# Reading a nanobody interface, mutant by mutant

A glutamate sits on a helix of the target, a phosphopantetheine attachment domain protein from Corynebacterium, with an arginine and tyrosines from the starting nanobody gathered around it. Nearby, a short helical stretch presents glycine and alanine. All structures and binding effects here are computed predictions, not experimental measurements.

Target sequence: MADGQDFAAQLRAALGREEHEDKPAATDTYGELARLITQVAGVEEPAREDRLEDVGITSLNLIELTVRAEERFKVRFDEGTAAAFETVGEVADYIDTRTEKQ

Starting nanobody: QVQLVESGGALVQPGGSLRLSCAASGRTSSIKVVRWYRQAPGKEREWVAYIYISPSVPLYEDSVKGRFTISRDDARNTVYLQMNSLKPEDTAVYYCAAKTRVGGTYETYWGQGTQVTVSS

Predicted starting complex, target first:
Amino acid sequence: MADGQDFAAQLRAALGREEHEDKPAATDTYGELARLITQVAGVEEPAREDRLEDVGITSLNLIELTVRAEERFKVRFDEGTAAAFETVGEVADYIDTRTEKQ
Amino acid sequence: QVQLVESGGALVQPGGSLRLSCAASGRTSSIKVVRWYRQAPGKEREWVAYIYISPSVPLYEDSVKGRFTISRDDARNTVYLQMNSLKPEDTAVYYCAAKTRVGGTYETYWGQGTQVTVSS
Repeated sequence: MADGQDFAAQLRAALGREEHEDKPAATDTYGELARLITQVAGVEEPAREDRLEDVGITSLNLIELTVRAEERFKVRFDEGTAAAFETVGEVADYIDTRTEKQ
Repeated sequence: QVQLVESGGALVQPGGSLRLSCAASGRTSSIKVVRWYRQAPGKEREWVAYIYISPSVPLYEDSVKGRFTISRDDARNTVYLQMNSLKPEDTAVYYCAAKTRVGGTYETYWGQGTQVTVSS
């Protein structure tokens, strides 16, 4: 008997394929952080090696970025630590270290 | 207001180990992160490992992960870089740097550097 009941399996495969194909390739911390920076500063997604000061993060929007990152990644930043970051990749690695050890 | 002195650089064979020290003095309570960098002849300075102070969070560059460990001795105001499984590619002058915050002002202080040579 031909089995049309495989529709759910086909749908799951299609949704999984579509989800992977349409999402930004970077679903890791760096990718999510880069998108947050784009949202906050209105810039193209930065590379890992980009310096925060060069991508348009000012003292004003640093506060907003910090709040959003804390909410998104469930990490709290000490004010001095947040201000000590230099590159986008550094922030992503810091978050990964904090969340992997929690 | 912060002074840093590196030590521990030496000539070692491939596969060997060294421990570098970065001793801090002065207004050490203002330090927020201590960073190790290295610079090989003819190359740009590159990061190696960082340690954020509060909370204590170590970060490592990919090529040294699993081989190097950064740690702190707060009683001696010293940060260490334990380097294991050394390779010729690790040959460089190693520098420590401390980024401080006093009030709203941030400053970076550098040590003098210490030479690490990995060679037969």

Residues are numbered sequentially along each chain, not by an antibody scheme. Every substitution is in the nanobody, and each mutant is compared with the baseline, the best design so far.

## R35I

Q: Nanobody Arg35, in CDR1, forms salt bridges with target Glu86 and Glu90 and a hydrogen bond to the Ala84 backbone. Is R35I harmful or helpful to the complex?

A: Very harmful, by prediction. No reliable binding arrangement emerges, probably because isoleucine offers neither the charge nor the side-chain hydrogen bonding of arginine.

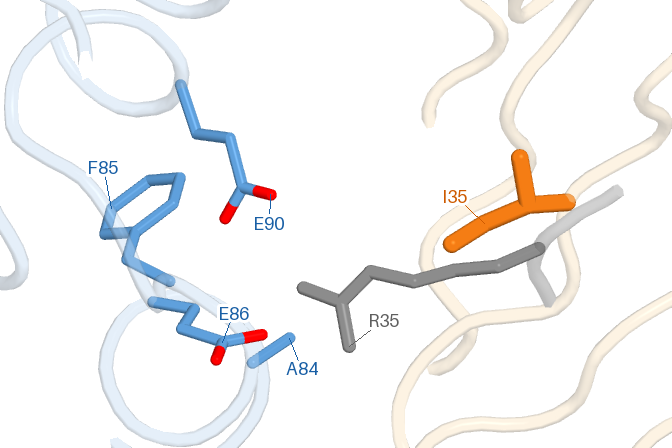
R35I beside target Ala84, Glu86 and Glu90, with the old side chain gray, the new one orange and target residues blue. Throughout, dashed lines are the polar contacts of just the one model drawn; the discussion ignores those that don't recur across predictions.

## V57A/R101T

Q: Val57 in CDR2 rests against target Tyr94, Thr97 and Arg98, while Arg101 in CDR3 pairs with target Glu79. Would V57A/R101T bind weaker than the baseline, or stronger?

A: Much weaker, the prediction says, and its placement is uncertain. Both side chains shrink, so lost packing, the lost salt bridge or both could be responsible.

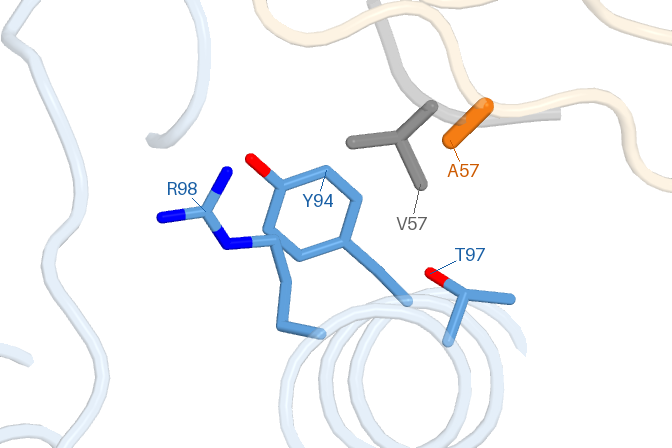
V57A with target Tyr94, Thr97 and Arg98.

## R35H/P58Y

Q: Nanobody Arg35 bridges target Glu86 and Glu90, whereas Pro58 in CDR2 only grazes target Thr97. Should I expect R35H/P58Y to leave binding intact, or change it?

A: Expect a large change for the worse, with no dependable model of the complex. Histidine, shorter and mostly uncharged, probably serves the glutamates poorly, though replacing proline may also disturb CDR2.

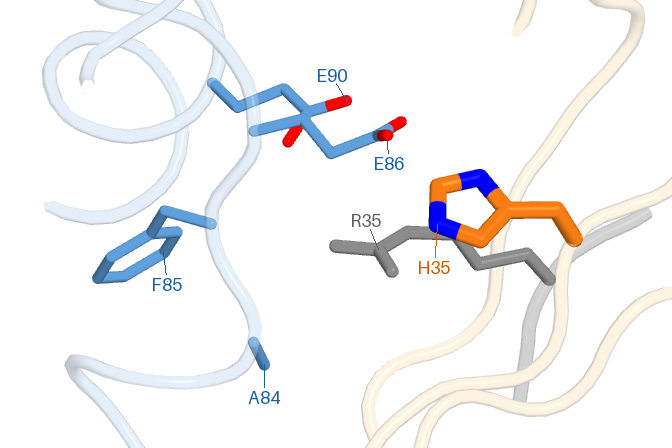
R35H with target Ala84, Glu86 and Glu90.

## Y52M/P58E

Q: Tyr52 in CDR2 nestles among target Thr81, Phe85, Glu90 and Tyr94 and hydrogen-bonds to Glu90; nanobody Pro58 brushes target Thr97. What is the predicted effect of Y52M/P58E on complex formation?

A: It is predicted to be strongly disfavoured, leaving the new contacts unknown. Methionine lacks the ring and hydroxyl, and glutamate adds negative charge near an acidic surface; either may matter.

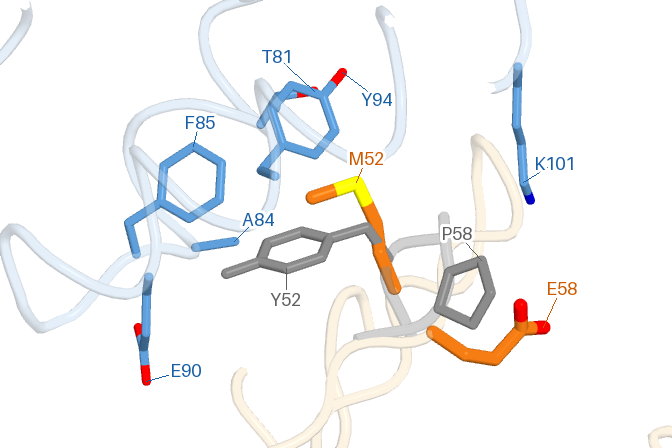
Y52M/P58E with target Thr81, Phe85, Glu90, Tyr94 and Lys101.

## R35Y

Q: Nanobody Arg35 reaches target Glu86, Glu90 and the Ala84 backbone. Is R35Y harmful or helpful?

A: Severely harmful to the modelled complex, which has no convincing geometry. Tyrosine can donate a hydrogen bond, so the result suggests that arginine's charge or shape matters too.

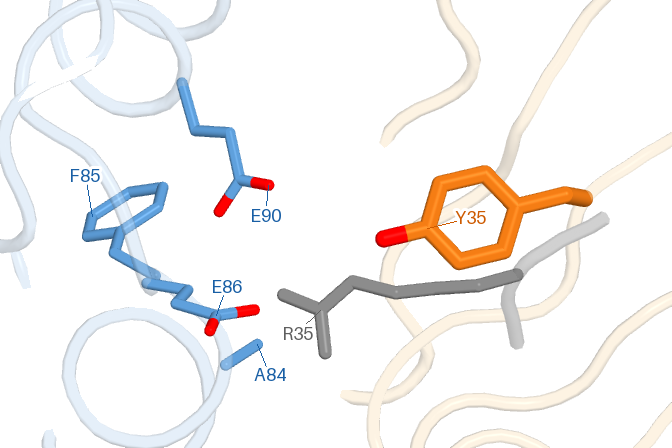
R35Y with target Ala84, Glu86 and Glu90.

## L59V

Q: Leu59 in CDR2 lies against target Asp93 and Tyr94. Would L59V bind weaker than the baseline, or stronger?

A: Far weaker, as computed, with no trustworthy docking. Valine is still hydrophobic, but it is shorter and branches nearer the backbone, so it may fail to reach the helix.

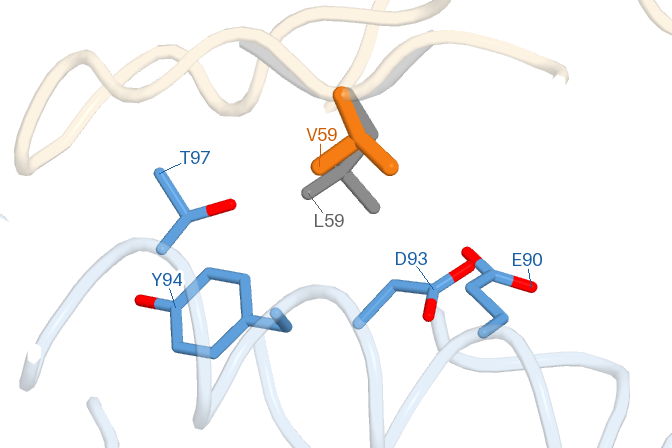
L59V laid onto the baseline's pose, with target Glu90, Asp93, Tyr94 and Thr97.

## R101W

Q: Nanobody Arg101 touches target Glu79 and forms a salt bridge with it. Should I expect R101W to leave binding intact, or change it?

A: Expect a change for the better; this mutant becomes the baseline. Trp101 spreads across target Glu79, Gly80 and Ala83. Glycine and alanine leave a shallow surface that plausibly rewards a broad ring more than a charge pair. Elsewhere, nanobody Lys32 gains a salt bridge to target Asp78. Nanobody Tyr52 loses its packing against target Glu90 but keeps the hydrogen bond, and nanobody Ser54 loses its backbone hydrogen bond to target Thr81.

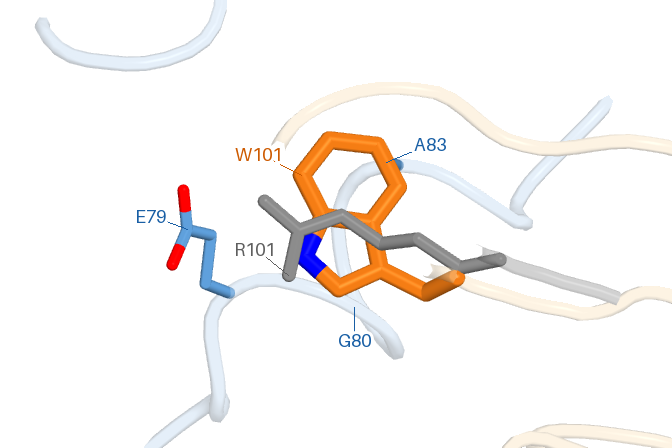
R101W with target Glu79, Gly80 and Ala83.

## Y52F/W101L

Q: Nanobody Tyr52 hydrogen-bonds to target Glu90, and Trp101 covers target Glu79, Gly80 and Ala83. How does Y52F/W101L affect complex formation?

A: Complex formation is predicted to be heavily disfavoured, and no clear interface appears. Phenylalanine lacks the bonding hydroxyl and leucine covers less surface, so both are plausible causes.

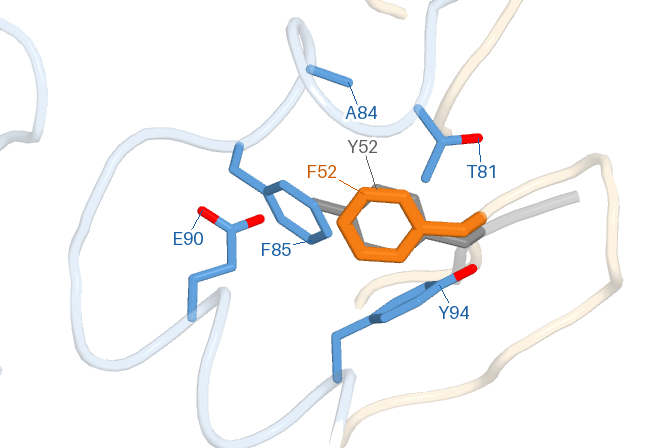
Y52F with target Thr81, Phe85, Glu90 and Tyr94.

## R35T/Y106L

Q: Nanobody Arg35 pairs with target Glu86 and Glu90, while Tyr106 in CDR3 now only skims target Ala83. Is R35T/Y106L harmful or helpful?

A: Very harmful in the prediction, which cannot place the nanobody reliably. Short, neutral threonine is the likelier cause, given the other Arg35 mutants, but Y106L is not tested alone.

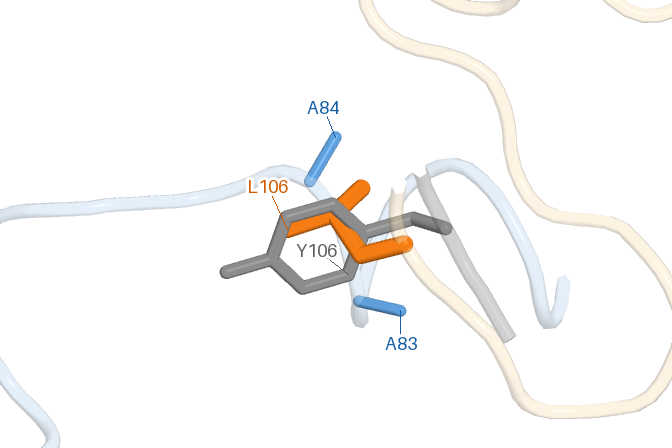
Y106L laid onto the baseline's pose, with target Ala83 and Ala84.

## K32L/Y52F

Q: Lys32 in CDR1 pairs with target Asp78 and touches Gly80; nanobody Tyr52 hydrogen-bonds to target Glu90. Would K32L/Y52F bind weaker, or stronger?

A: Much weaker, by prediction, with the binding geometry unresolved. Each substitution removes a partner for a target carboxylate. Both mutants containing Y52F fare badly, which hints at a role for the hydroxyl without isolating it.

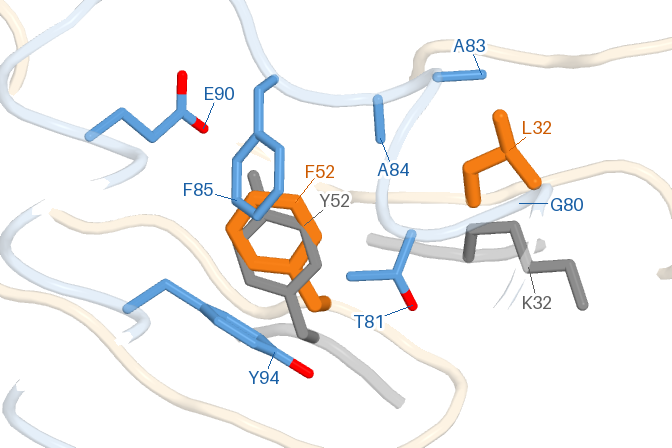
K32L/Y52F with target Gly80, Thr81, Phe85, Glu90 and Tyr94.

## K32F/Y50P

Q: Nanobody Lys32 meets target Asp78 and Gly80, and Tyr50 in CDR2 leans on target Glu90. Should I expect K32F/Y50P to leave binding intact, or change it?

A: Expect a change for the worse. Phe32 contacts target Gly80 and Thr81 without the salt bridge, Pro50 hardly reaches target Glu90, and nanobody Lys99 stops packing against target Ala84. Nanobody Tyr37, Leu59 and Asp62 gain contacts with target Glu86, Glu90 and Arg48 respectively, apparently too little to compensate. Proline may also strain its strand.

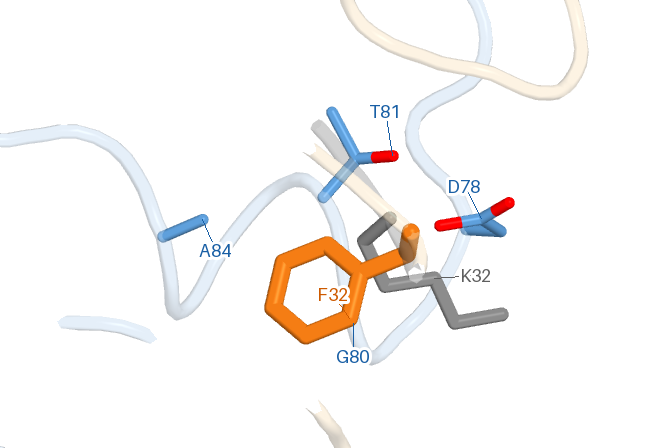
K32F with target Asp78, Gly80, Thr81 and Ala84.

## V57W

Q: Nanobody Val57 fits against target Tyr94, Thr97 and Arg98. What does V57W do to complex formation?

A: Complex formation is predicted to be sharply disfavoured, with no credible bound arrangement. Tryptophan may be too bulky for the space beside this helix.

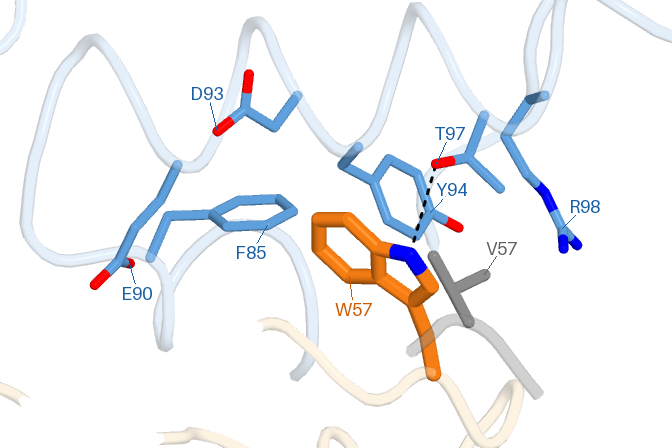
V57W with target Asp93, Tyr94, Thr97 and Arg98.

## P55V/P58F

Q: In CDR2, Pro55 rests on target Arg98, and Pro58 lightly touches target Thr97. Is P55V/P58F harmful or helpful?

A: Highly harmful, as modelled, and the new contacts cannot be read. Removing both prolines might loosen the loop, but the contacts alone do not explain the result.

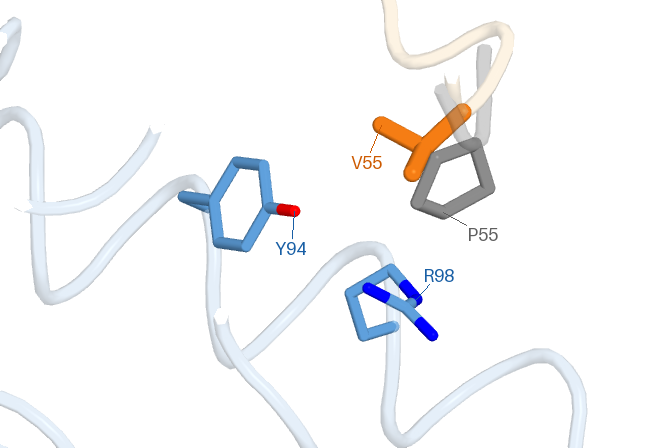
P55V with target Tyr94 and Arg98.

## V57M

Q: Nanobody Val57 still contacts target Tyr94, Thr97 and Arg98. Would V57M bind weaker than the baseline, or stronger?

A: Far weaker is the prediction, again without a settled orientation. Flexible methionine fares badly just as rigid tryptophan does, suggesting that valine's compact, branched shape matters beyond its hydrophobicity.

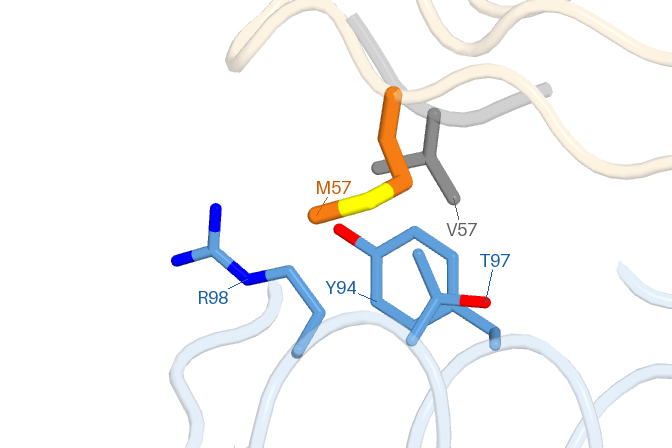
V57M with target Tyr94, Thr97 and Arg98.

## P55E/W101I

Q: Nanobody Pro55 touches target Arg98, and Trp101 lies over target Glu79, Gly80 and Ala83. Should I expect P55E/W101I to leave binding intact, or change it?

A: Expect a change for the better; both substitutions enter the baseline. Glu55 hydrogen-bonds to target Thr81, Tyr94 and the Asp78 backbone, although it sits near Asp78's like charge. Ile101 touches only target Ala83. Nanobody Ser54 now hydrogen-bonds to and packs against target Asp78, nanobody Tyr52 regains packing with target Glu90, and nanobody Lys32 loses its salt bridge. The new polar network may outweigh the losses, but neither substitution can be credited alone.

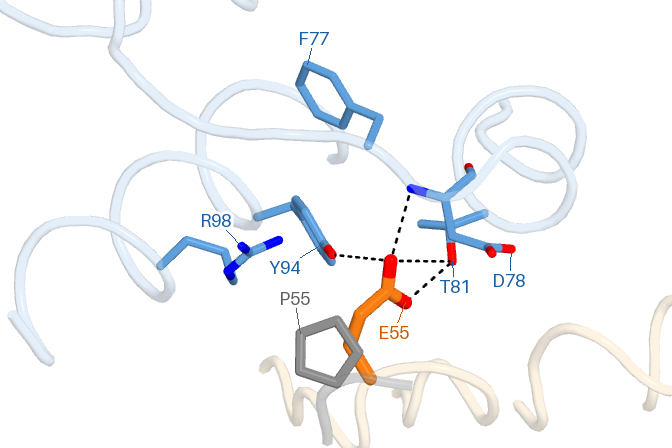
P55E with target Asp78, Thr81, Tyr94 and Arg98.

## R35F/L59Y

Q: Nanobody Arg35 engages target Ala84, Glu86 and Glu90, while Leu59 sits against target Asp93 and Tyr94. What is predicted for complex formation with R35F/L59Y?

A: It is predicted to be strongly disfavoured, and no dependable structure results. Phenylalanine cannot form the salt bridges, and tyrosine may crowd the helix.

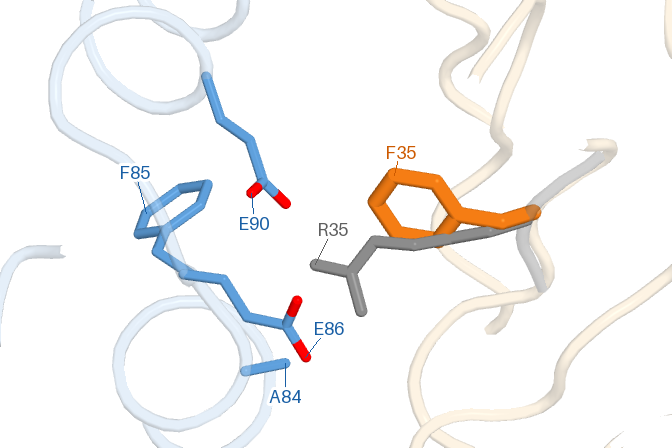
R35F laid onto the baseline's pose, with target Ala84, Glu86 and Glu90.

## I101W/Y106V

Q: In CDR3, Ile101 and Tyr106 both rest on target Ala83. Is I101W/Y106V harmful or helpful?

A: Helpful, by prediction, and both are kept. Trp101 again covers target Glu79, Gly80 and Ala83, while Val106 maintains contact with Ala83. Nanobody Glu55 now lies against target Arg98, giving up its hydrogen bonds to Asp78 and Thr81, and nanobody Ser54 loses its packing against target Asp78. Tryptophan's wider coverage is a plausible reason, in line with R101W, though valine may contribute.

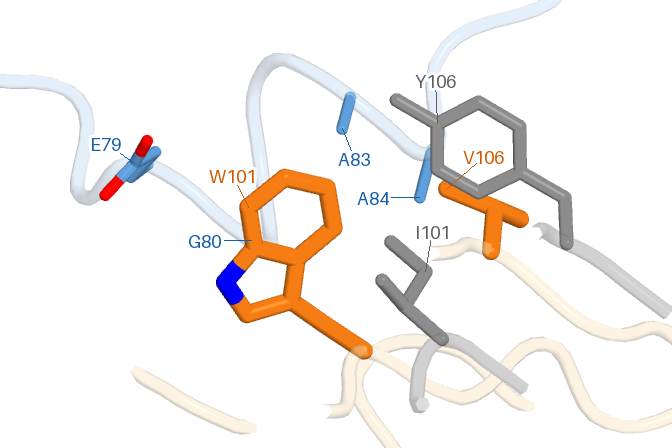
I101W/Y106V with target Glu79, Gly80, Ala83 and Ala84.

## P55E/R101W/Y106V together

The best design overall carries P55E/R101W/Y106V and is predicted to bind far better than the start, with a confidently modelled interface.

Its sequence: QVQLVESGGALVQPGGSLRLSCAASGRTSSIKVVRWYRQAPGKEREWVAYIYISESVPLYEDSVKGRFTISRDDARNTVYLQMNSLKPEDTAVYYCAAKTWVGGTVETYWGQGTQVTVSS

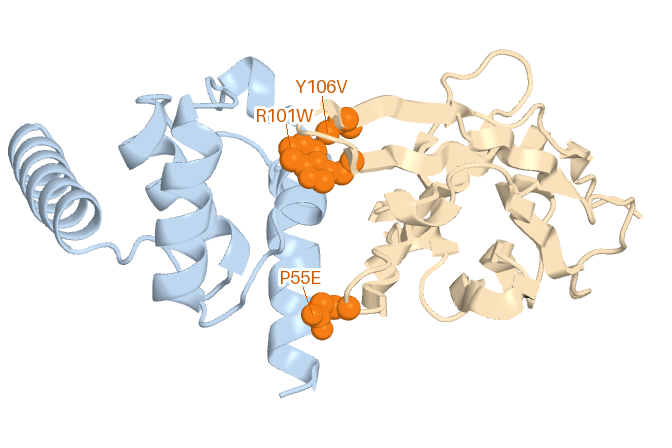
The whole complex, with the target pale blue, the nanobody pale orange and the P55E/R101W/Y106V side chains as orange spheres.

Q: What does this target want from a binder?

A: The predictions favour arginine at nanobody position 35, pairing with target Glu86 and Glu90 and bonding to the Ala84 backbone. Nanobody Lys99 also engages target Ala84 and Glu86 in the best design. Tyrosines at nanobody positions 50 and 52 flank target Glu90, the latter with a hydrogen bond, although neither is substituted alone.

Along the target helix from Asp93 to Arg98, the predictions favour closely fitted aliphatic side chains: valine at nanobody position 57 and leucine at 59. Over target Glu79, Gly80 and Ala83, they favour a broad tryptophan at nanobody position 101. Nanobody Glu55 and Val106 belong to improved mutants, but their individual effects are unknown.

The models argue against replacing nanobody Arg35, enlarging Val57 or shortening Leu59. With less certainty, because the evidence comes from paired substitutions, they also discourage removing the Tyr52 hydroxyl, replacing Pro58 or putting proline at position 50.